Fitting a helical minibinder to an ASCH domain-containing protein

How can a small helical protein grip a surface that mixes oily rings with charged side chains and backbone polar groups? It has to shield the nonpolar parts from water without depriving the polar parts of partners. This is the problem posed by the site on our target, an ASCH domain-containing protein.

Target sequence: MAIHKLKIDSKYFDAVRKGFKTFEIRKNDRNFEVGDKLILQEYDREKQVCTGYELLAFVTYITNFAQKMDYVVMAIRVNRPKLNQ

Starting binder, 90 residues: SDEEFLQEVKDLLELVWEQLADLFKEAIKNAPKKRKKVKKHFRKVFKRVVKISRKNLKEYLKENASKKVAKRALKAYKKIVKKGAKKAFN

Every structure and effect on binding described here comes from calculation, with no experiment behind it. Changes are always in the binder, and each mutant is compared with the parent sequence, meaning the best design up to that point.

Binder Asn56, in the second helix, hydrogen-bonds to the backbone of target Gly19 and rests against Thr22. Is Asn56Tyr harmful or helpful?

Prediction: Very harmful, apparently. No reliable bound arrangement emerges, so the change is dropped. A rigid ring may be too bulky this close to the target's backbone.

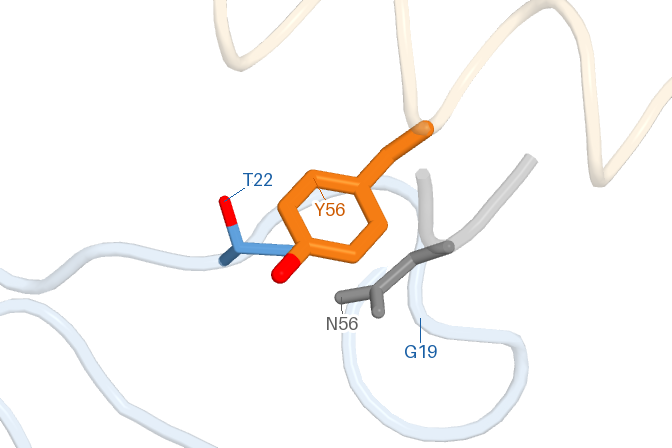
Asn56Tyr beside target Gly19 and Thr22, with the old side chain gray, the new one orange and target residues blue. In every panel, a dashed line is a polar contact in that particular model; the description keeps to bonds found in a majority of the models.

Binder Ala27, in the first helix, touches target Phe65. Is the Ala27Tyr mutant a poorer binder than the parent sequence?

Prediction: No, an equivalent one. The tyrosine lies against target Ile25 and Met69 instead, perhaps an even trade, and is not kept.

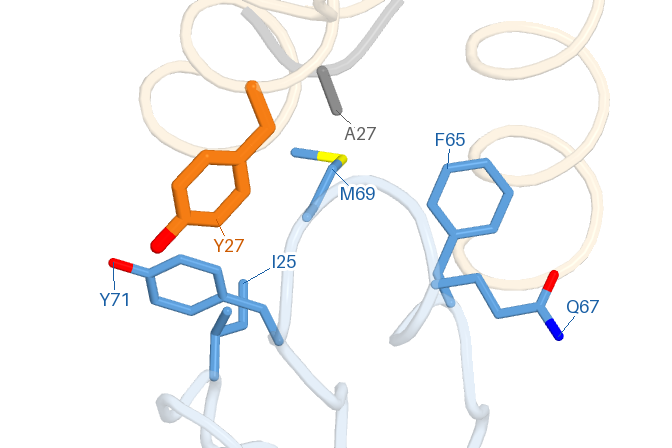
Ala27Tyr with target Ile25, Phe65 and Met69.

Binder Leu13, in the first helix, leans on target Phe20. With Leu13Val, is binding tightened or loosened?

Prediction: Greatly loosened, by the look of it. The mutant cannot be placed on the target with confidence, and leucine stays. This particular parent may depend on its longer reach toward the ring.

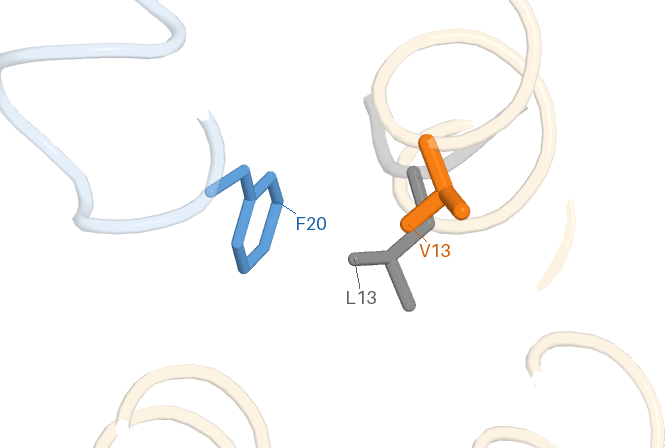
Leu13Val beside target Phe20.

Binder Leu12 and Val16, in the same helix, also meet target Phe20, and Val16 touches target Lys21. With Leu12Val and Val16Leu, does the binder hold on as well as before?

Prediction: No, far less well, and the pair is discarded. No dependable complex is modelled. Redistributing bulk may spoil the fit around target Phe20, but neither change can be blamed alone.

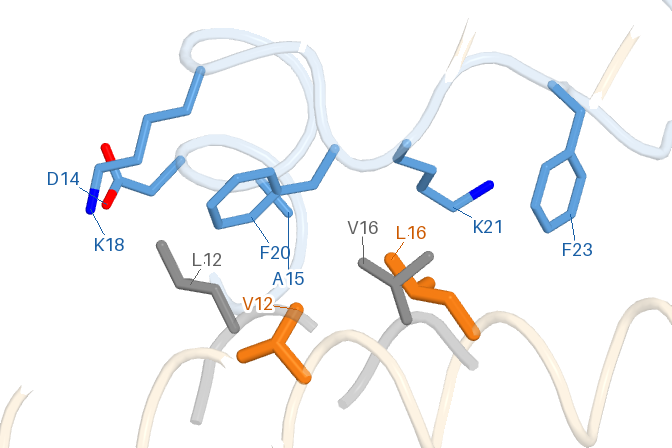
Leu12Val and Val16Leu near target Ala15, Phe20 and Lys21.

Binder Val45, in the second helix, contacts target Thr63. Does binding rise after Val45Phe?

Prediction: Yes, it rises. The binder shifts, and the ring spreads over target Phe23, Tyr61, Thr63, Val73, Met74 and Ala75, while binder Leu12 reaches target Asp14. Phenylalanine probably covers a largely nonpolar patch of strands too broad for valine. This mutant becomes the parent sequence.

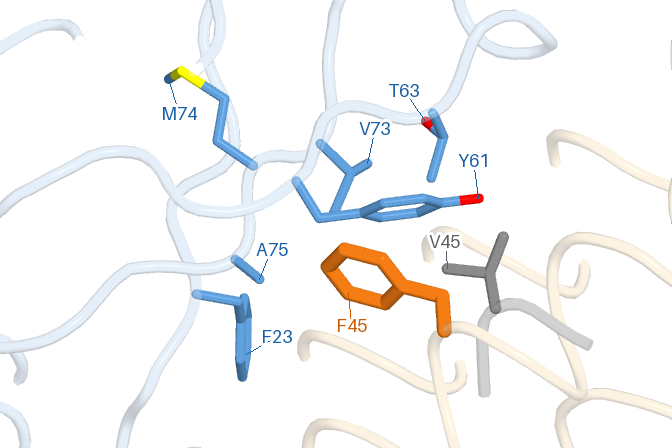
Val45Phe among target Phe23, Tyr61, Thr63, Val73, Met74 and Ala75.

Binder Glu8, in the first helix, has no lasting target contact, and Ser53, in the second, only grazes target Gly19, Phe20 and Thr22. Is it true that Glu8Tyr with Ser53Met would impair recognition?

Prediction: True, it would be impaired. Tyr8 hydrogen-bonds to target Asp14 and Lys18, and Met53 meets target Phe20 and Thr22, but binder Leu12 loses target Asp14. The contacts do not clearly explain the decline. Neither change is kept.

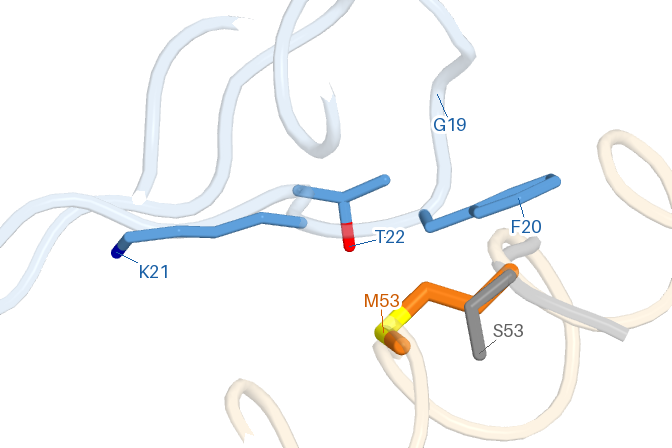
Ser53Met near target Gly19, Phe20 and Thr22.

Binder Leu23, in the first helix, sits against target Ile25 and Val73. Is Leu23Phe harmful or helpful?

Prediction: Helpful, apparently. The ring keeps both partners and adds target Met69 and Tyr71, probably burying more nonpolar surface. Elsewhere, binder Ser53 gains a hydrogen bond to the backbone of target Phe20. The change joins Val45Phe in the parent sequence.

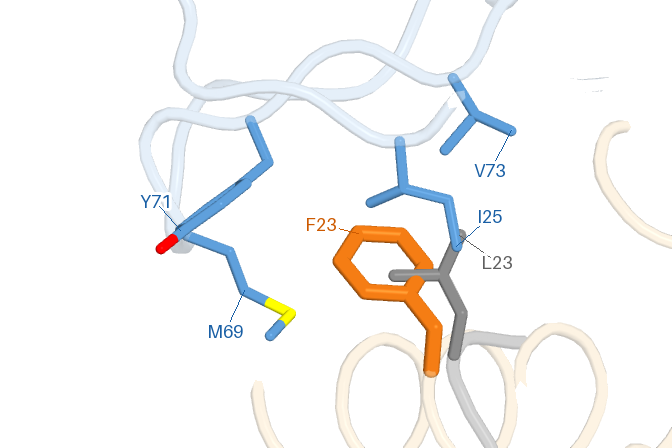
Leu23Phe with target Ile25, Met69, Tyr71 and Val73.

Binder Pro32, in a loop, brushes target Lys68, and Ile52, in the second helix, contacts target Thr22. Is the mutant with Pro32Gly and Ile52Glu a poorer binder than its parent?

Prediction: No, it is a better one, and both changes are carried forward. Gly32 makes no lasting contact, while Glu52 keeps target Thr22 and forms a salt bridge with target Arg77. That charge pairing is a plausible cause, although a more flexible loop could also contribute.

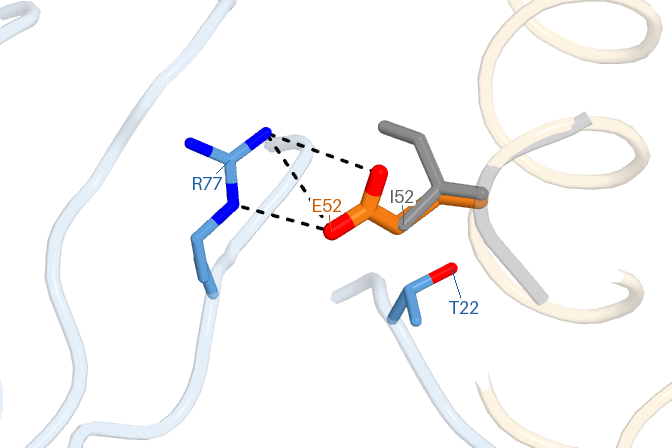
Ile52Glu with target Thr22 and Arg77.

Binder Ala27 now only skims target Met69, and Glu63, in the second helix, has no regular partner. With Ala27Val and Glu63Leu, is binding tightened or loosened?

Prediction: Seemingly neither. Val27 meets target Met69 and Leu63 meets target Leu83, but binder Phe42 loses target Ala66. The effects may cancel, and the parent sequence stands.

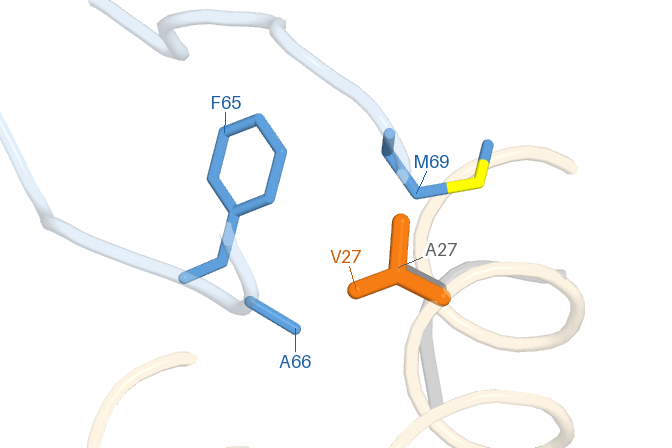
Ala27Val near target Phe65, Ala66 and Met69.

Ala27Leu puts a longer side chain at that same spot beside target Met69. Does this mutant hold on as well as its parent?

Prediction: Yes, just as well. Leucine reaches target Gln67 and Met69, possibly offset by binder Phe23 losing target Ala66 and binder Phe45 losing target Thr63. Alanine stays.

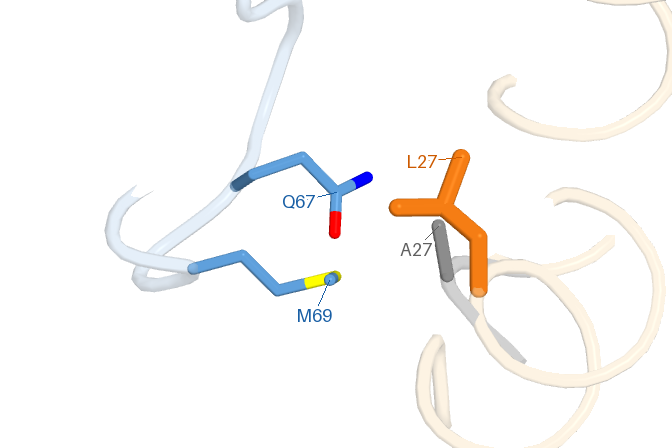
Ala27Leu with target Gln67 and Met69.

In the second helix, the backbone of binder Val49 hydrogen-bonds to target Thr22, and binder Ser53 bonds to the backbone of target Phe20. Does binding rise after Val49Phe and Ser53Phe?

Prediction: No, it falls sharply. Phe49 contacts target Phe23 and Ala75, and Phe53 contacts target Phe20, but both hydrogen bonds vanish and binder Leu12 leaves target Asp14 and Ala15. The rings may crowd a close-fitting region, though their separate effects are unknown. Both are rejected.

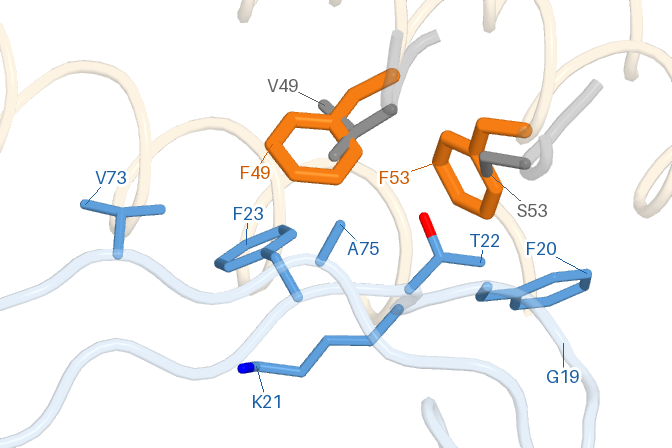
Val49Phe and Ser53Phe near target Phe20, Thr22, Phe23 and Ala75.

Binder Lys37, in the second helix, lies along target Phe65. Is it true that Lys37Leu would impair recognition?

Prediction: Not true; recognition stays steady. Leucine touches the same ring, suggesting that the hydrocarbon stem of lysine already does the job. Lysine is retained.

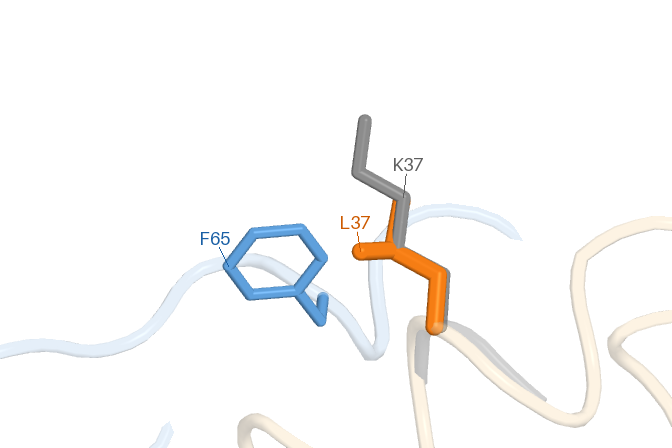
Lys37Leu beside target Phe65.

Binder Phe45 spans the target's strands, including Phe23, Tyr61 and Val73. Is Phe45Ala harmful or helpful?

Prediction: Harmful, apparently. Alanine reaches only target Tyr61. Together with the earlier valine, this suggests that small side chains leave the patch poorly covered. Phenylalanine stays.

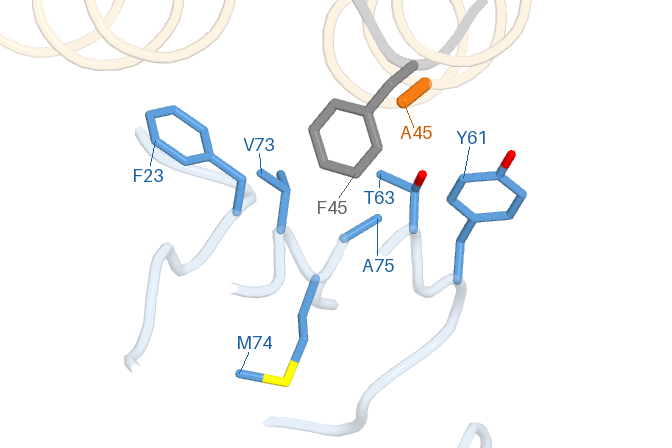
Phe45Ala among target Phe23, Tyr61, Thr63 and Val73.

Binder Ala27 lightly touches target Met69, while binder Asn56 bonds to the backbone of target Gly19. Do Ala27Met and Asn56Lys together make a poorer binder?

Prediction: No, an equivalent one, which is not adopted. Met27 contacts target Met69 and Tyr71, and Lys56 stays against target Gly19 without the hydrogen bond. That bond may be dispensable, or the added packing may compensate for it.

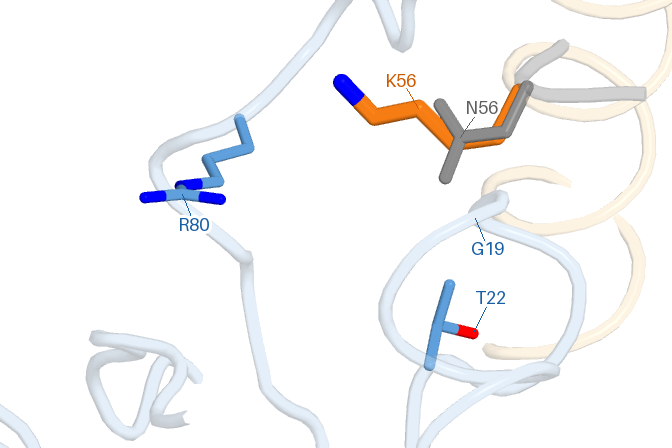
Asn56Lys near target Gly19, Thr22 and Arg80.

Binder Lys44, in the second helix, scarcely reaches target Tyr61. With Lys44Ile, is binding tightened or loosened?

Prediction: Seemingly neither. The contact remains marginal, probably because this position lies at the rim of the interface. The parent sequence is unchanged.

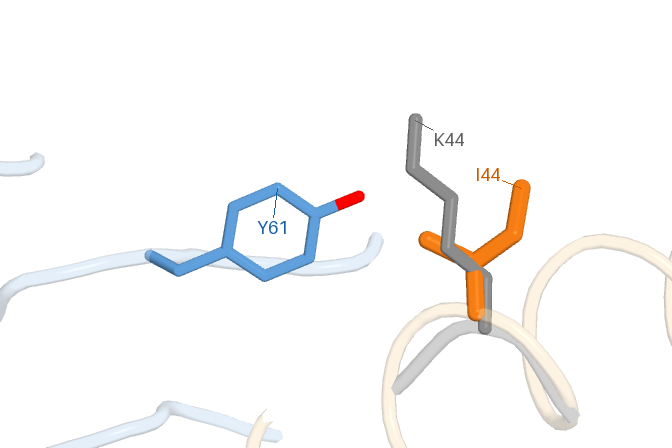
Lys44Ile near target Tyr61.

Binder Leu13 still rests on target Phe20. Does the Leu13Ile mutant hold on as well as before?

Prediction: Yes, equally well. Isoleucine only grazes the ring, but binder Val16, Trp17 and Val49 gain packing with target Phe20, Phe23 and Thr22, respectively, which may make up the difference. Leucine is kept.

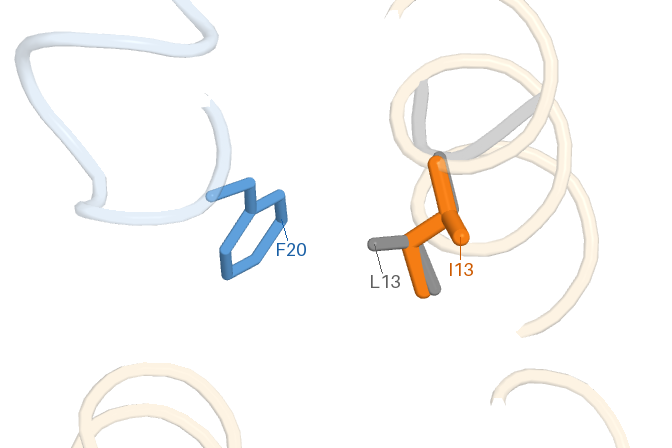
Leu13Ile beside target Phe20.

Binder Leu12 contacts target Asp14, Ala15 and Phe20, whereas binder Glu63 has no steady partner. Does binding rise after Leu12His and Glu63Asn?

Prediction: No, it stays flat, and neither change is kept. His12 retains those neighbors and hydrogen-bonds to Asp14, while Asn63 remains unengaged. The new bond may only repay the cost of taking polar groups out of water.

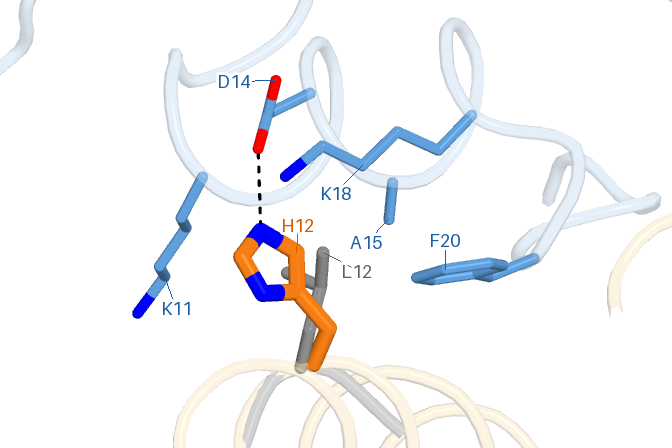
Leu12His with target Asp14, Ala15 and Phe20.

Leu13Val shortens the binder side chain resting on target Phe20, this time in the current parent sequence. Is it true that it would impair recognition?

Prediction: Not true; recognition holds steady, and the parent stands. Valine hardly reaches the ring, but binder Val16, Trp17 and Val49 gain the contacts seen with isoleucine. This change was very damaging in the starting design, so the changes adopted since may have made the interface less dependent on one leucine.

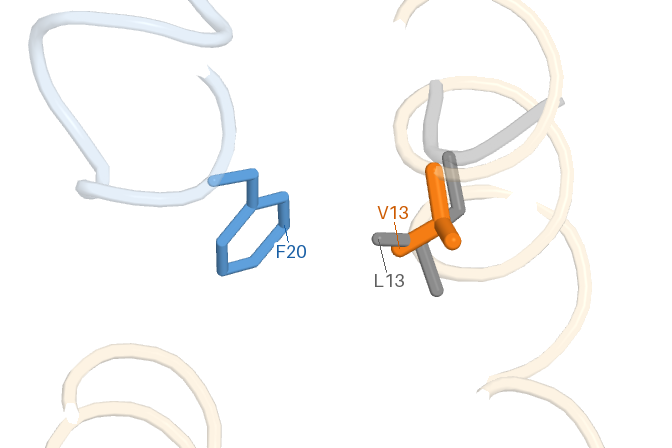
Leu13Val next to target Phe20.

Binder Leu12 lies against target Asp14, Ala15 and Phe20, and the backbone of binder Val49 bonds to target Thr22. Is Leu12Met with Val49Gln harmful or helpful?

Prediction: Neither, apparently. Met12 adds target Lys18 and Gln49 hydrogen-bonds to target Thr22, but binder Glu52 loses its salt bridge to target Arg77. Gains may balance that loss, or the bridge may matter only modestly. The pair is not adopted.

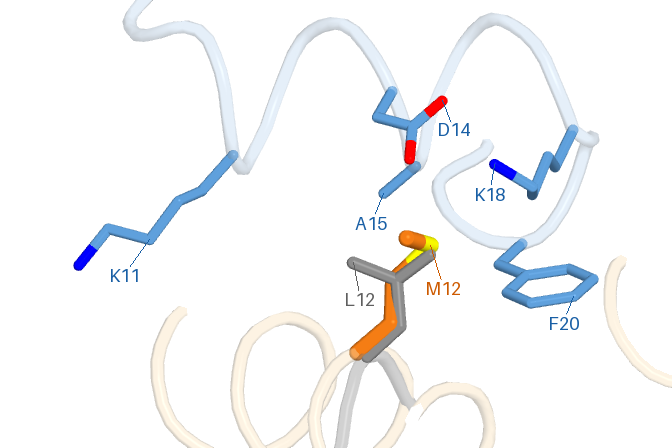
Leu12Met with target Asp14, Ala15, Lys18 and Phe20.

The best design in the series carries Leu23Phe, Pro32Gly, Val45Phe and Ile52Glu, and is predicted to bind far better than the starting sequence.

Final binder: SDEEFLQEVKDLLELVWEQLADFFKEAIKNAGKKRKKVKKHFRKFFKRVVKESRKNLKEYLKENASKKVAKRALKAYKKIVKKGAKKAFN

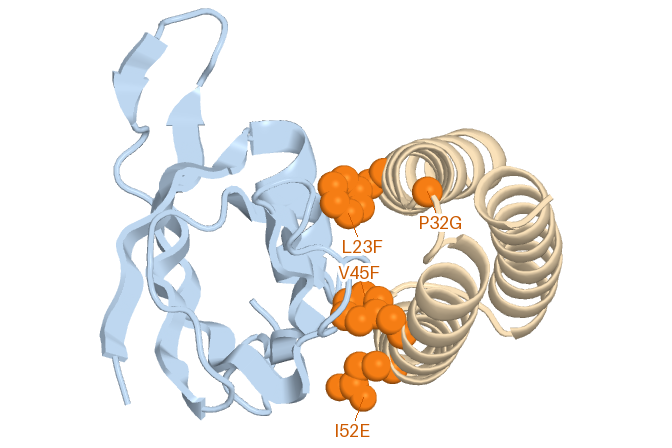
The final complex, with the target pale blue, the binder pale orange and side chains that differ from the start as orange spheres.

What does this target want from a binder? The predictions most clearly favor large nonpolar side chains over its strands: phenylalanine at binder position 45 for the patch around target Phe23, Tyr61 and Val73, and another at binder position 23 for target Ile25, Met69 and Tyr71. They also favor glutamate at position 52, facing target Arg77, although its benefit appears only in combination with Gly32.

Around target Gly19, Phe20 and Thr22, the predictions favor nonpolar packing from binder Leu12 and Leu13, with Val16 alongside and compact, polar Ser53 and Asn56 meeting the target's backbone. The final design tolerates some variation at positions 12, 13, 49 and 56, while the substitutions tried at 27, 37, 44 and 63 bring no computed gain.

The predictions argue against a small residue at binder position 45, tyrosine at 56 and paired rings at 49 and 53. They also disfavor Glu8Tyr with Ser53Met and, in the starting design, either Leu13Val or Leu12Val with Val16Leu. Extra bulk is expected to help where it covers the open nonpolar patches, and to be risky beside the target loop that carries Phe20.